The target, a bacterial sulfur reductase, had this sequence: MPATTVYSVRVSIMSSPATEAGMYAEAWRFIAMALAEPAADSTELISEQPYQPEWLTPALGELATVALDAWQGEHTRLFTFPAVCPPFASPFLEDGMLDGYRAGELERFYGQFDLAIQGLPADYLGTMAEFIGFFLEKDDTSAAADFYREYLADWLDRFCDCLEGHAEFTFYRELAGEIRRQARGLRP

The starting binder was this nanobody: QVQLQESGGGLVQAGGSLRLSCAASGTTLSLSVTGWYRQAPGKEREFVATILSNGKLFYADSVKGRFTISRDNAKNTVYLQMNSLKPEDTAVYYCAVINRRETSTQYWGQGTQVTVSS

Predicted starting complex, target first:
């Protein structure tokens, strides 16, 4: 059962990583940031996040001097229609990309928490990662696990397999492993 | 017109040290990302170290603890201090620079040879 607690989608929150749940929250926020379209300051912003997985140092170092349009080109190839690895639930579900029932459930659920989702489908992984981060920040691990089971568990591993198999930058291949590791933390 | 001049390469015995320099003109390194890369014969170019405009430092696992990247803003120069050198560090070392706020273009130096004898 999805939790009904609050809220707005937030980008790049400065939070305390002192608790274990707080560090897991920061990991999911890192995932959301890592999926976003790269901009001129993206390397610096990623390097400044409280969560710094061990693989990040060499991967970000390699990426940091790549031309921005080359990085943006890979991001577009992977994630933007016609995406190689669409970061959405719909394309991975048996009944297709237009599961309007599930998307409508998410939109209504987000609306109960005052989320604004401009220009993105409700089943976008980045938004879901932010939402999991929100629950974990509040120490509501039960709500995070329920949300994962209801909305992510059926397809997330296939997305990670796709990303690992098709990404040309180490950063995105390692990101697939990171998503998989963090998702394991939400399984019973 | 960005120009990068690497220097400081040479021949050194295993266990020795070298300091590479990358002096830049036509761009401000304190506003840029600067990296060192290396390429051994018959191998692909590989990442060594990066310093971001915000001063954060990144190293490849193979050089961590032995190499140090630094920047001198007054001289507009980035350095790679290489200690405890091994024959496996033998390569041409390149600096690369990008300032994504001004351009998407990545600039490379011509490289400097480092040879580590056993």

The site was a mostly helical surface formed by target residues between Ala40 and Trp71, combining acidic side chains such as Glu44 with small residues such as Gly61, Ala64 and Thr65. Numbering here is sequential along each chain and follows no antibody scheme. All structures and effects on binding were computed, not measured.

The first candidate was F58V+Y59F+R101K. In the binder's CDR2, Phe58 had rested against target Ser47, Thr57, Leu60 and Gly61, while Tyr59 only grazed Thr57 and Pro58. In CDR3, Arg101 brushed target Ala40 and Asp41. The combination was a predicted loss for binding and was dropped. It gave no reliable pose. Shrinking the well-packed Phe58 was a plausible cause, though the edits were not separated.

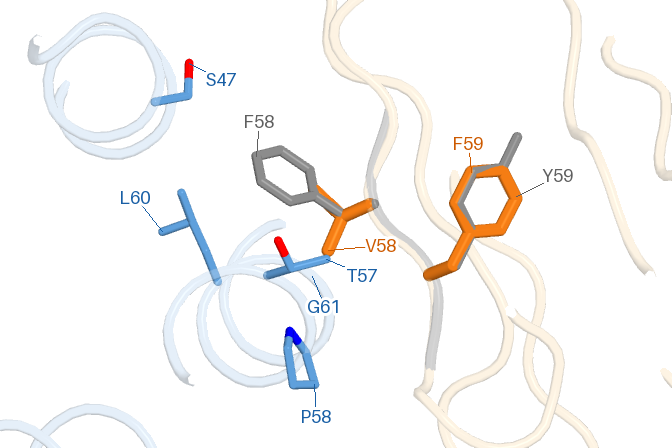
F58V and Y59F are overlaid on the earlier pose near target Ser47, Thr57, Pro58, Leu60 and Gly61, with old side chains gray, new ones orange and target residues blue. Here and below, any dashes link polar atoms that lie close in one sampled model; the description keeps to bonds found in a majority of the models.

Next came S53R+I98V+S104D. Binder Ser53 had hydrogen-bonded to target Glu44, Ile98 had touched Thr65 and Ala67, and Ser104 had touched Asp69. Predicted binding improved, making this the best design so far. Arg53 formed a salt bridge with Glu44 and bonded to the target backbone at Ala40, while Val98 kept only Thr65. Asp104 lay against target Ala67 and Leu68 and bonded to the backbone of Leu68 and Asp69. The new polar contacts probably outweighed repulsion between the two nearby aspartates.

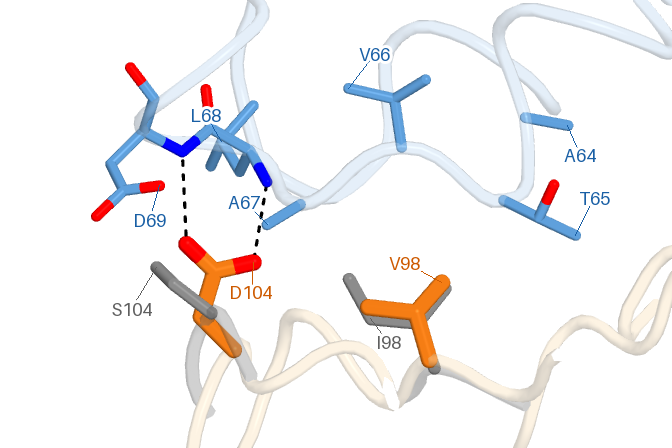
I98V and S104D are shown beside the target stretch from Ala64 to Asp69.

R53S restored the original serine in place of the arginine that reached target Ala40 and Glu44. With this edit, the target was expected to be held more weakly, so Arg53 stayed. No dependable pose emerged, but the lone reversal showed that arginine contributed, presumably by complementing the charge of Glu44.

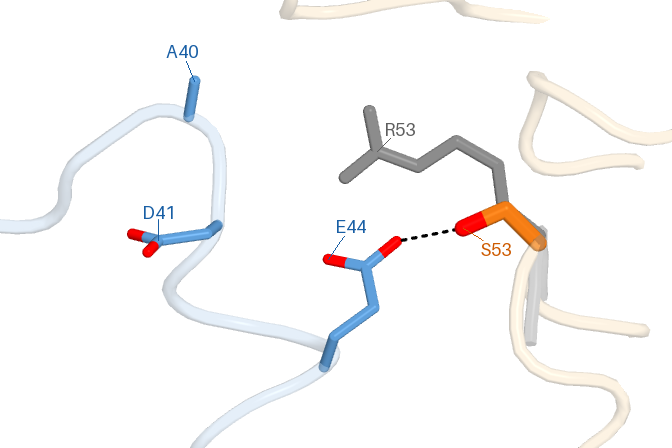
R53S is shown with target Ala40, Asp41 and Glu44.

R53L+F58D+Y59H replaced the same arginine, along with Phe58 on the target's Thr57 and Leu60 patch and Tyr59 at its edge. Carrying these edits, the binder was predicted to attach far less firmly, and none was kept. The complex could not be modelled with confidence. Removing a salt bridge and putting a charge on a partly nonpolar patch could both have hurt.

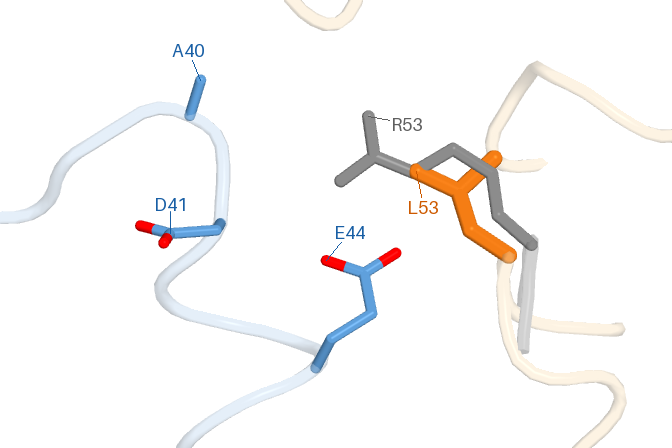
R53L is overlaid on the earlier pose beside target Ala40, Asp41 and Glu44.

F58L changed only the ring that contacted target Ser47, Thr57, Leu60 and Gly61. The edit was computed to be roughly binding-neutral and was not adopted. Leu58 kept Thr57 and Leu60, but binder Tyr37 and Phe47 lost contacts with target Glu62, and Thr50 lost its bond to Gly61. Binder Arg53 engaged Glu44 more extensively, which may have compensated.

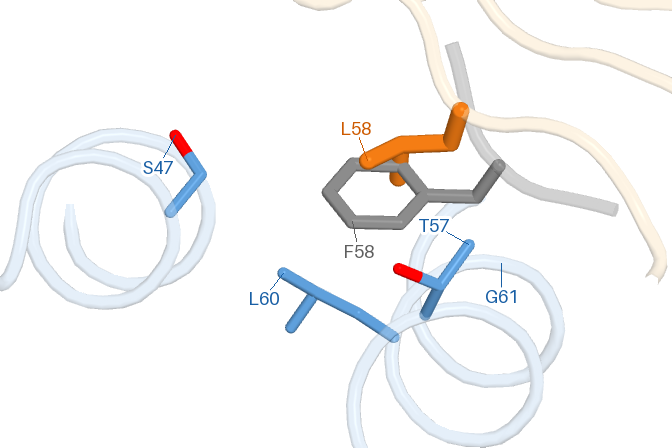
F58L is shown against target Ser47, Thr57, Leu60 and Gly61.

V33A shortened a CDR1 valine that sat against target Ala64. Modelled binding under this edit was greatly improved, and it was carried forward. Ala33 still touched Ala64, so the contacts alone did not explain the change. Perhaps the smaller side chain let the binder settle more comfortably against the helix.

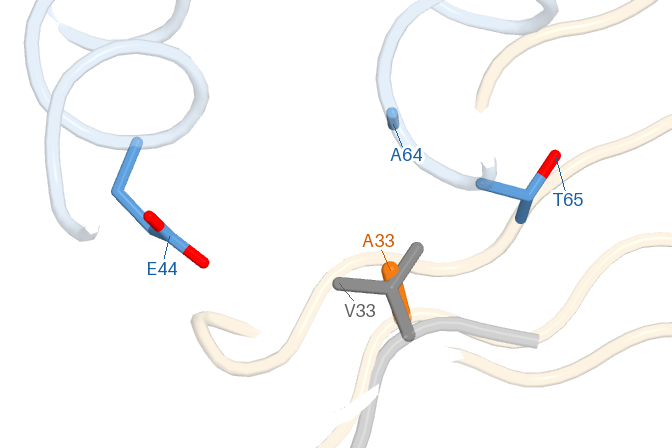
V33A is shown near target Glu44, Ala64 and Thr65.

V98H replaced the CDR3 valine that leaned on target Thr65. Had it been adopted, the target would have been held far more weakly, according to the prediction. There was no trustworthy pose to inspect, but a larger, polar ring may have fitted poorly where valine and isoleucine had both been accommodated.

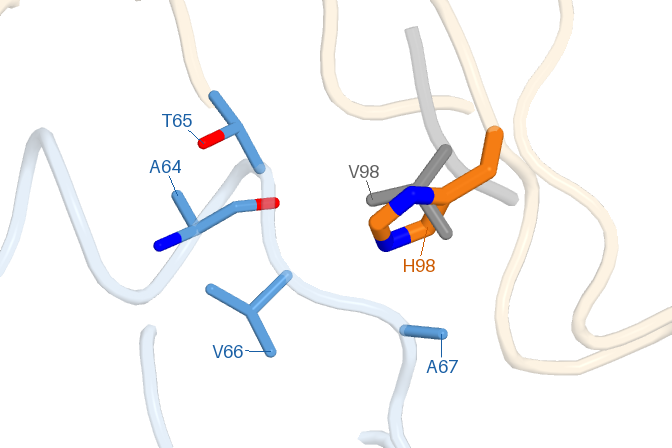
V98H is shown with target Ala64, Thr65, Val66 and Ala67.

D104Y exchanged the binder aspartate that touched target Ala67 and Leu68 and bonded to the backbone of Leu68 and Asp69. This candidate was predicted to attach much less firmly, and Asp104 was retained. Of those contacts, Tyr104 kept only the packing against Leu68. Elsewhere, binder Lys56 gained target Glu48 and Arg101 lost Ala40. A short carboxylate is well suited to accepting hydrogen bonds from backbone amides, and aromatic bulk apparently could not replace them.

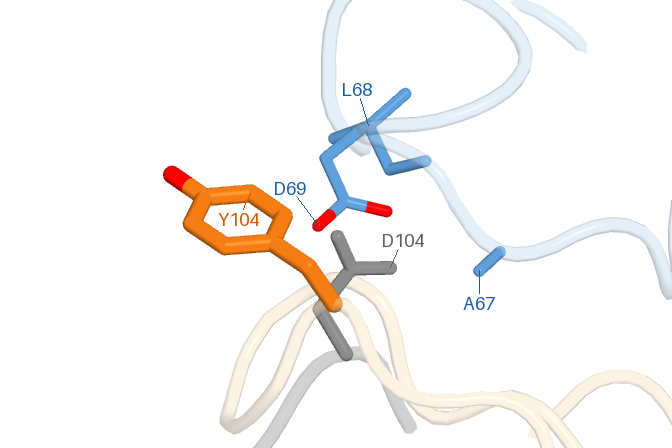
D104Y is shown beside target Ala67, Leu68 and Asp69.

L52A trimmed a CDR2 leucine that lay against target Thr43. It was about neutral for predicted binding, leaving the best design so far unchanged. Ala52 only skimmed target Glu44, and binder Asn54 lost its bond to Ser47. The lost contacts therefore seemed to contribute little.

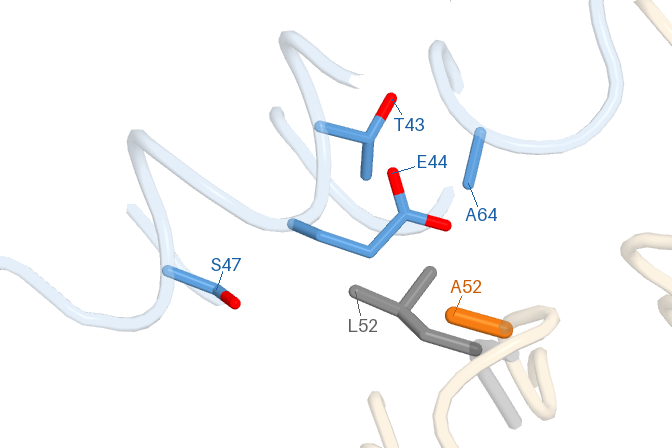
L52A is shown among target Thr43, Glu44, Ser47 and Ala64.

A33L enlarged the binder alanine facing target Ala64. Computed binding was severely impaired, so Ala33 remained. Leu33 still touched Ala64, but other contacts shifted. Despite some gains, binder Thr50 and Phe58 stopped packing against target Gly61, as did Arg100 against Ala64. With alanine outperforming both valine and leucine, crowding was the likeliest explanation.

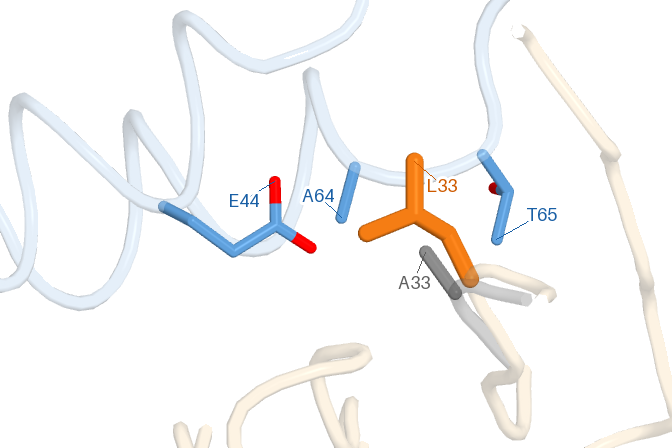
A33L is shown near target Glu44, Ala64 and Thr65.

Q106Y replaced a CDR3 glutamine that hydrogen-bonded to the backbone of target Thr65. The target was expected to be held far more weakly, and the edit was discarded. Tyr106 rested on target Ala67 instead, while binder Asp104 lost both its Ala67 contact and its bond to the Asp69 backbone. The ring seemed to sacrifice one backbone bond and disturb another.

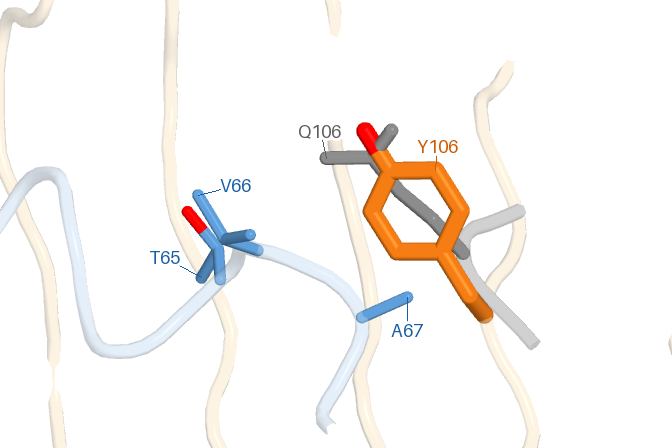
Q106Y is shown with target Thr65, Val66 and Ala67.

R100Y changed a CDR3 arginine that nestled among target Ala40, Ala64, Leu68 and Trp71, bonding to Thr43 and the backbone of Leu63, Ala64 and Val66. Carrying tyrosine, the binder was predicted to attach far less firmly, so Arg100 stayed. The pose was uncertain, but a single hydroxyl probably could not reproduce arginine's fan of hydrogen-bond donors.

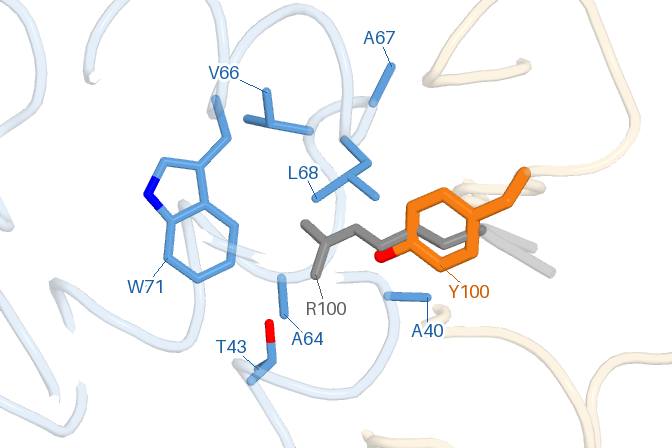
R100Y is overlaid on the earlier pose among target Ala40, Thr43, Ala64, Val66, Leu68 and Trp71.

K56R+F58I+Y59R altered CDR2, where Lys56 touched target Ser47, Phe58 covered Ser47, Thr57, Leu60 and Gly61, and Tyr59 grazed Thr57 and Pro58. The set was a predicted loss for binding and was left behind. Arg56 bonded to the Ser47 backbone, Ile58 kept all the ring's partners except Ser47, and Arg59 scarcely reached Thr57. Binder Arg101 gained a salt bridge to target Asp41, while Asn54 lost its bond to Ser47. These mixed changes did not clearly explain the loss.

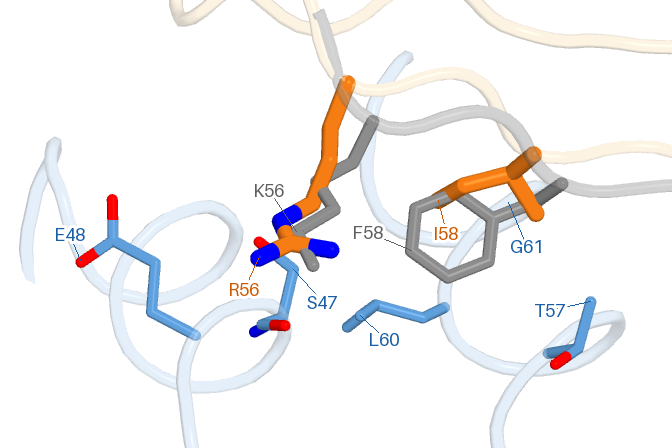
F58I and K56R are shown with target Ser47, Glu48, Thr57, Leu60 and Gly61.

F58Q put glutamine in place of the binder ring resting on target Ser47, Thr57, Leu60 and Gly61. Modelled binding was greatly impaired, and the edit was not kept. No reliable pose was obtained, but a polar amide was probably a poor match for the nonpolar parts of this patch.

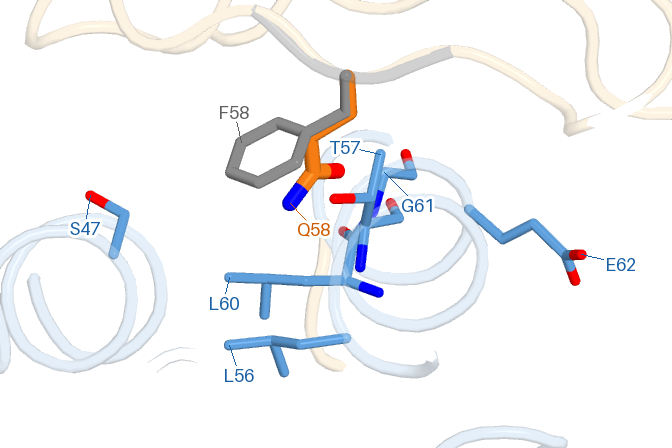
F58Q is overlaid on the earlier pose near target Ser47, Thr57, Leu60 and Gly61.

F58L was then tried with Ala33 in place, the binder's Phe58 still touching target Ser47, Thr57, Leu60 and Gly61. The target was expected to be held more tightly, and the edit was kept. Leu58 contacted Thr57, Leu60 and, this time, Gly61. The binder also held the Tyr37, Phe47 and Thr50 contacts missing from the earlier F58L candidate. Only V33A distinguished the two, suggesting that it had changed how the binder sat enough to suit leucine.

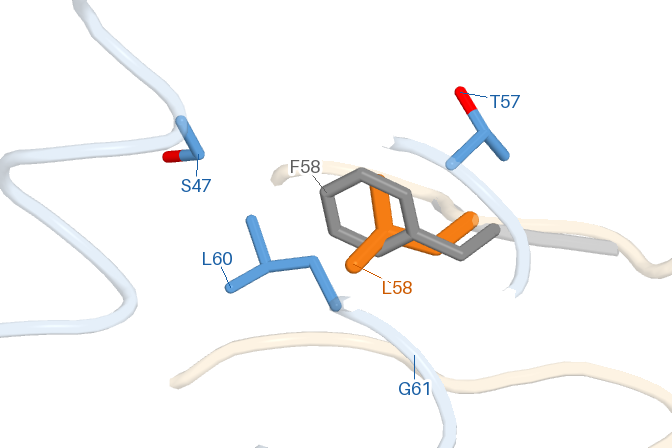
F58L is shown beside target Ser47, Thr57, Leu60 and Gly61.

The best design overall carried V33A+S53R+F58L+I98V+S104D and was predicted to bind far better than the starting nanobody, with a confidently modelled interface. Its sequence was: QVQLQESGGGLVQAGGSLRLSCAASGTTLSLSATGWYRQAPGKEREFVATILRNGKLLYADSVKGRFTISRDNAKNTVYLQMNSLKPEDTAVYYCAVVNRRETDTQYWGQGTQVTVSS

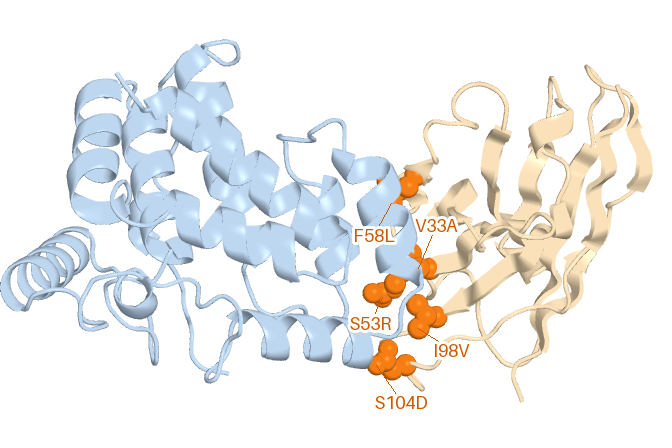
The whole final complex is shown with the target pale blue, the binder pale orange and the side chains that differ from the start as orange spheres.

Against this target, the predictions favored a CDR3 that hydrogen-bonded to the target backbone between Leu63 and Asp69 through Arg100, Asp104 and Gln106. Tyrosine at any of these three positions was very costly. They also favored compact nonpolar side chains on the binder: alanine at 33 facing target Ala64, valine at 98 facing Thr65 and, once Ala33 was present, leucine at 58 on Thr57, Leu60 and Gly61. Arginine was preferred to serine at binder position 53, near the acidic Glu44, although its salt bridge did not appear in the final model.

Binder Tyr37, Phe47, Thr50 and Asn54 also lined the interface but were never edited, while position 52 tolerated alanine. The changes to avoid, on these predictions, were added bulk at 33, histidine at 98, a polar side chain at 58, and trading CDR3's hydrogen bonds to the target backbone for an aromatic ring.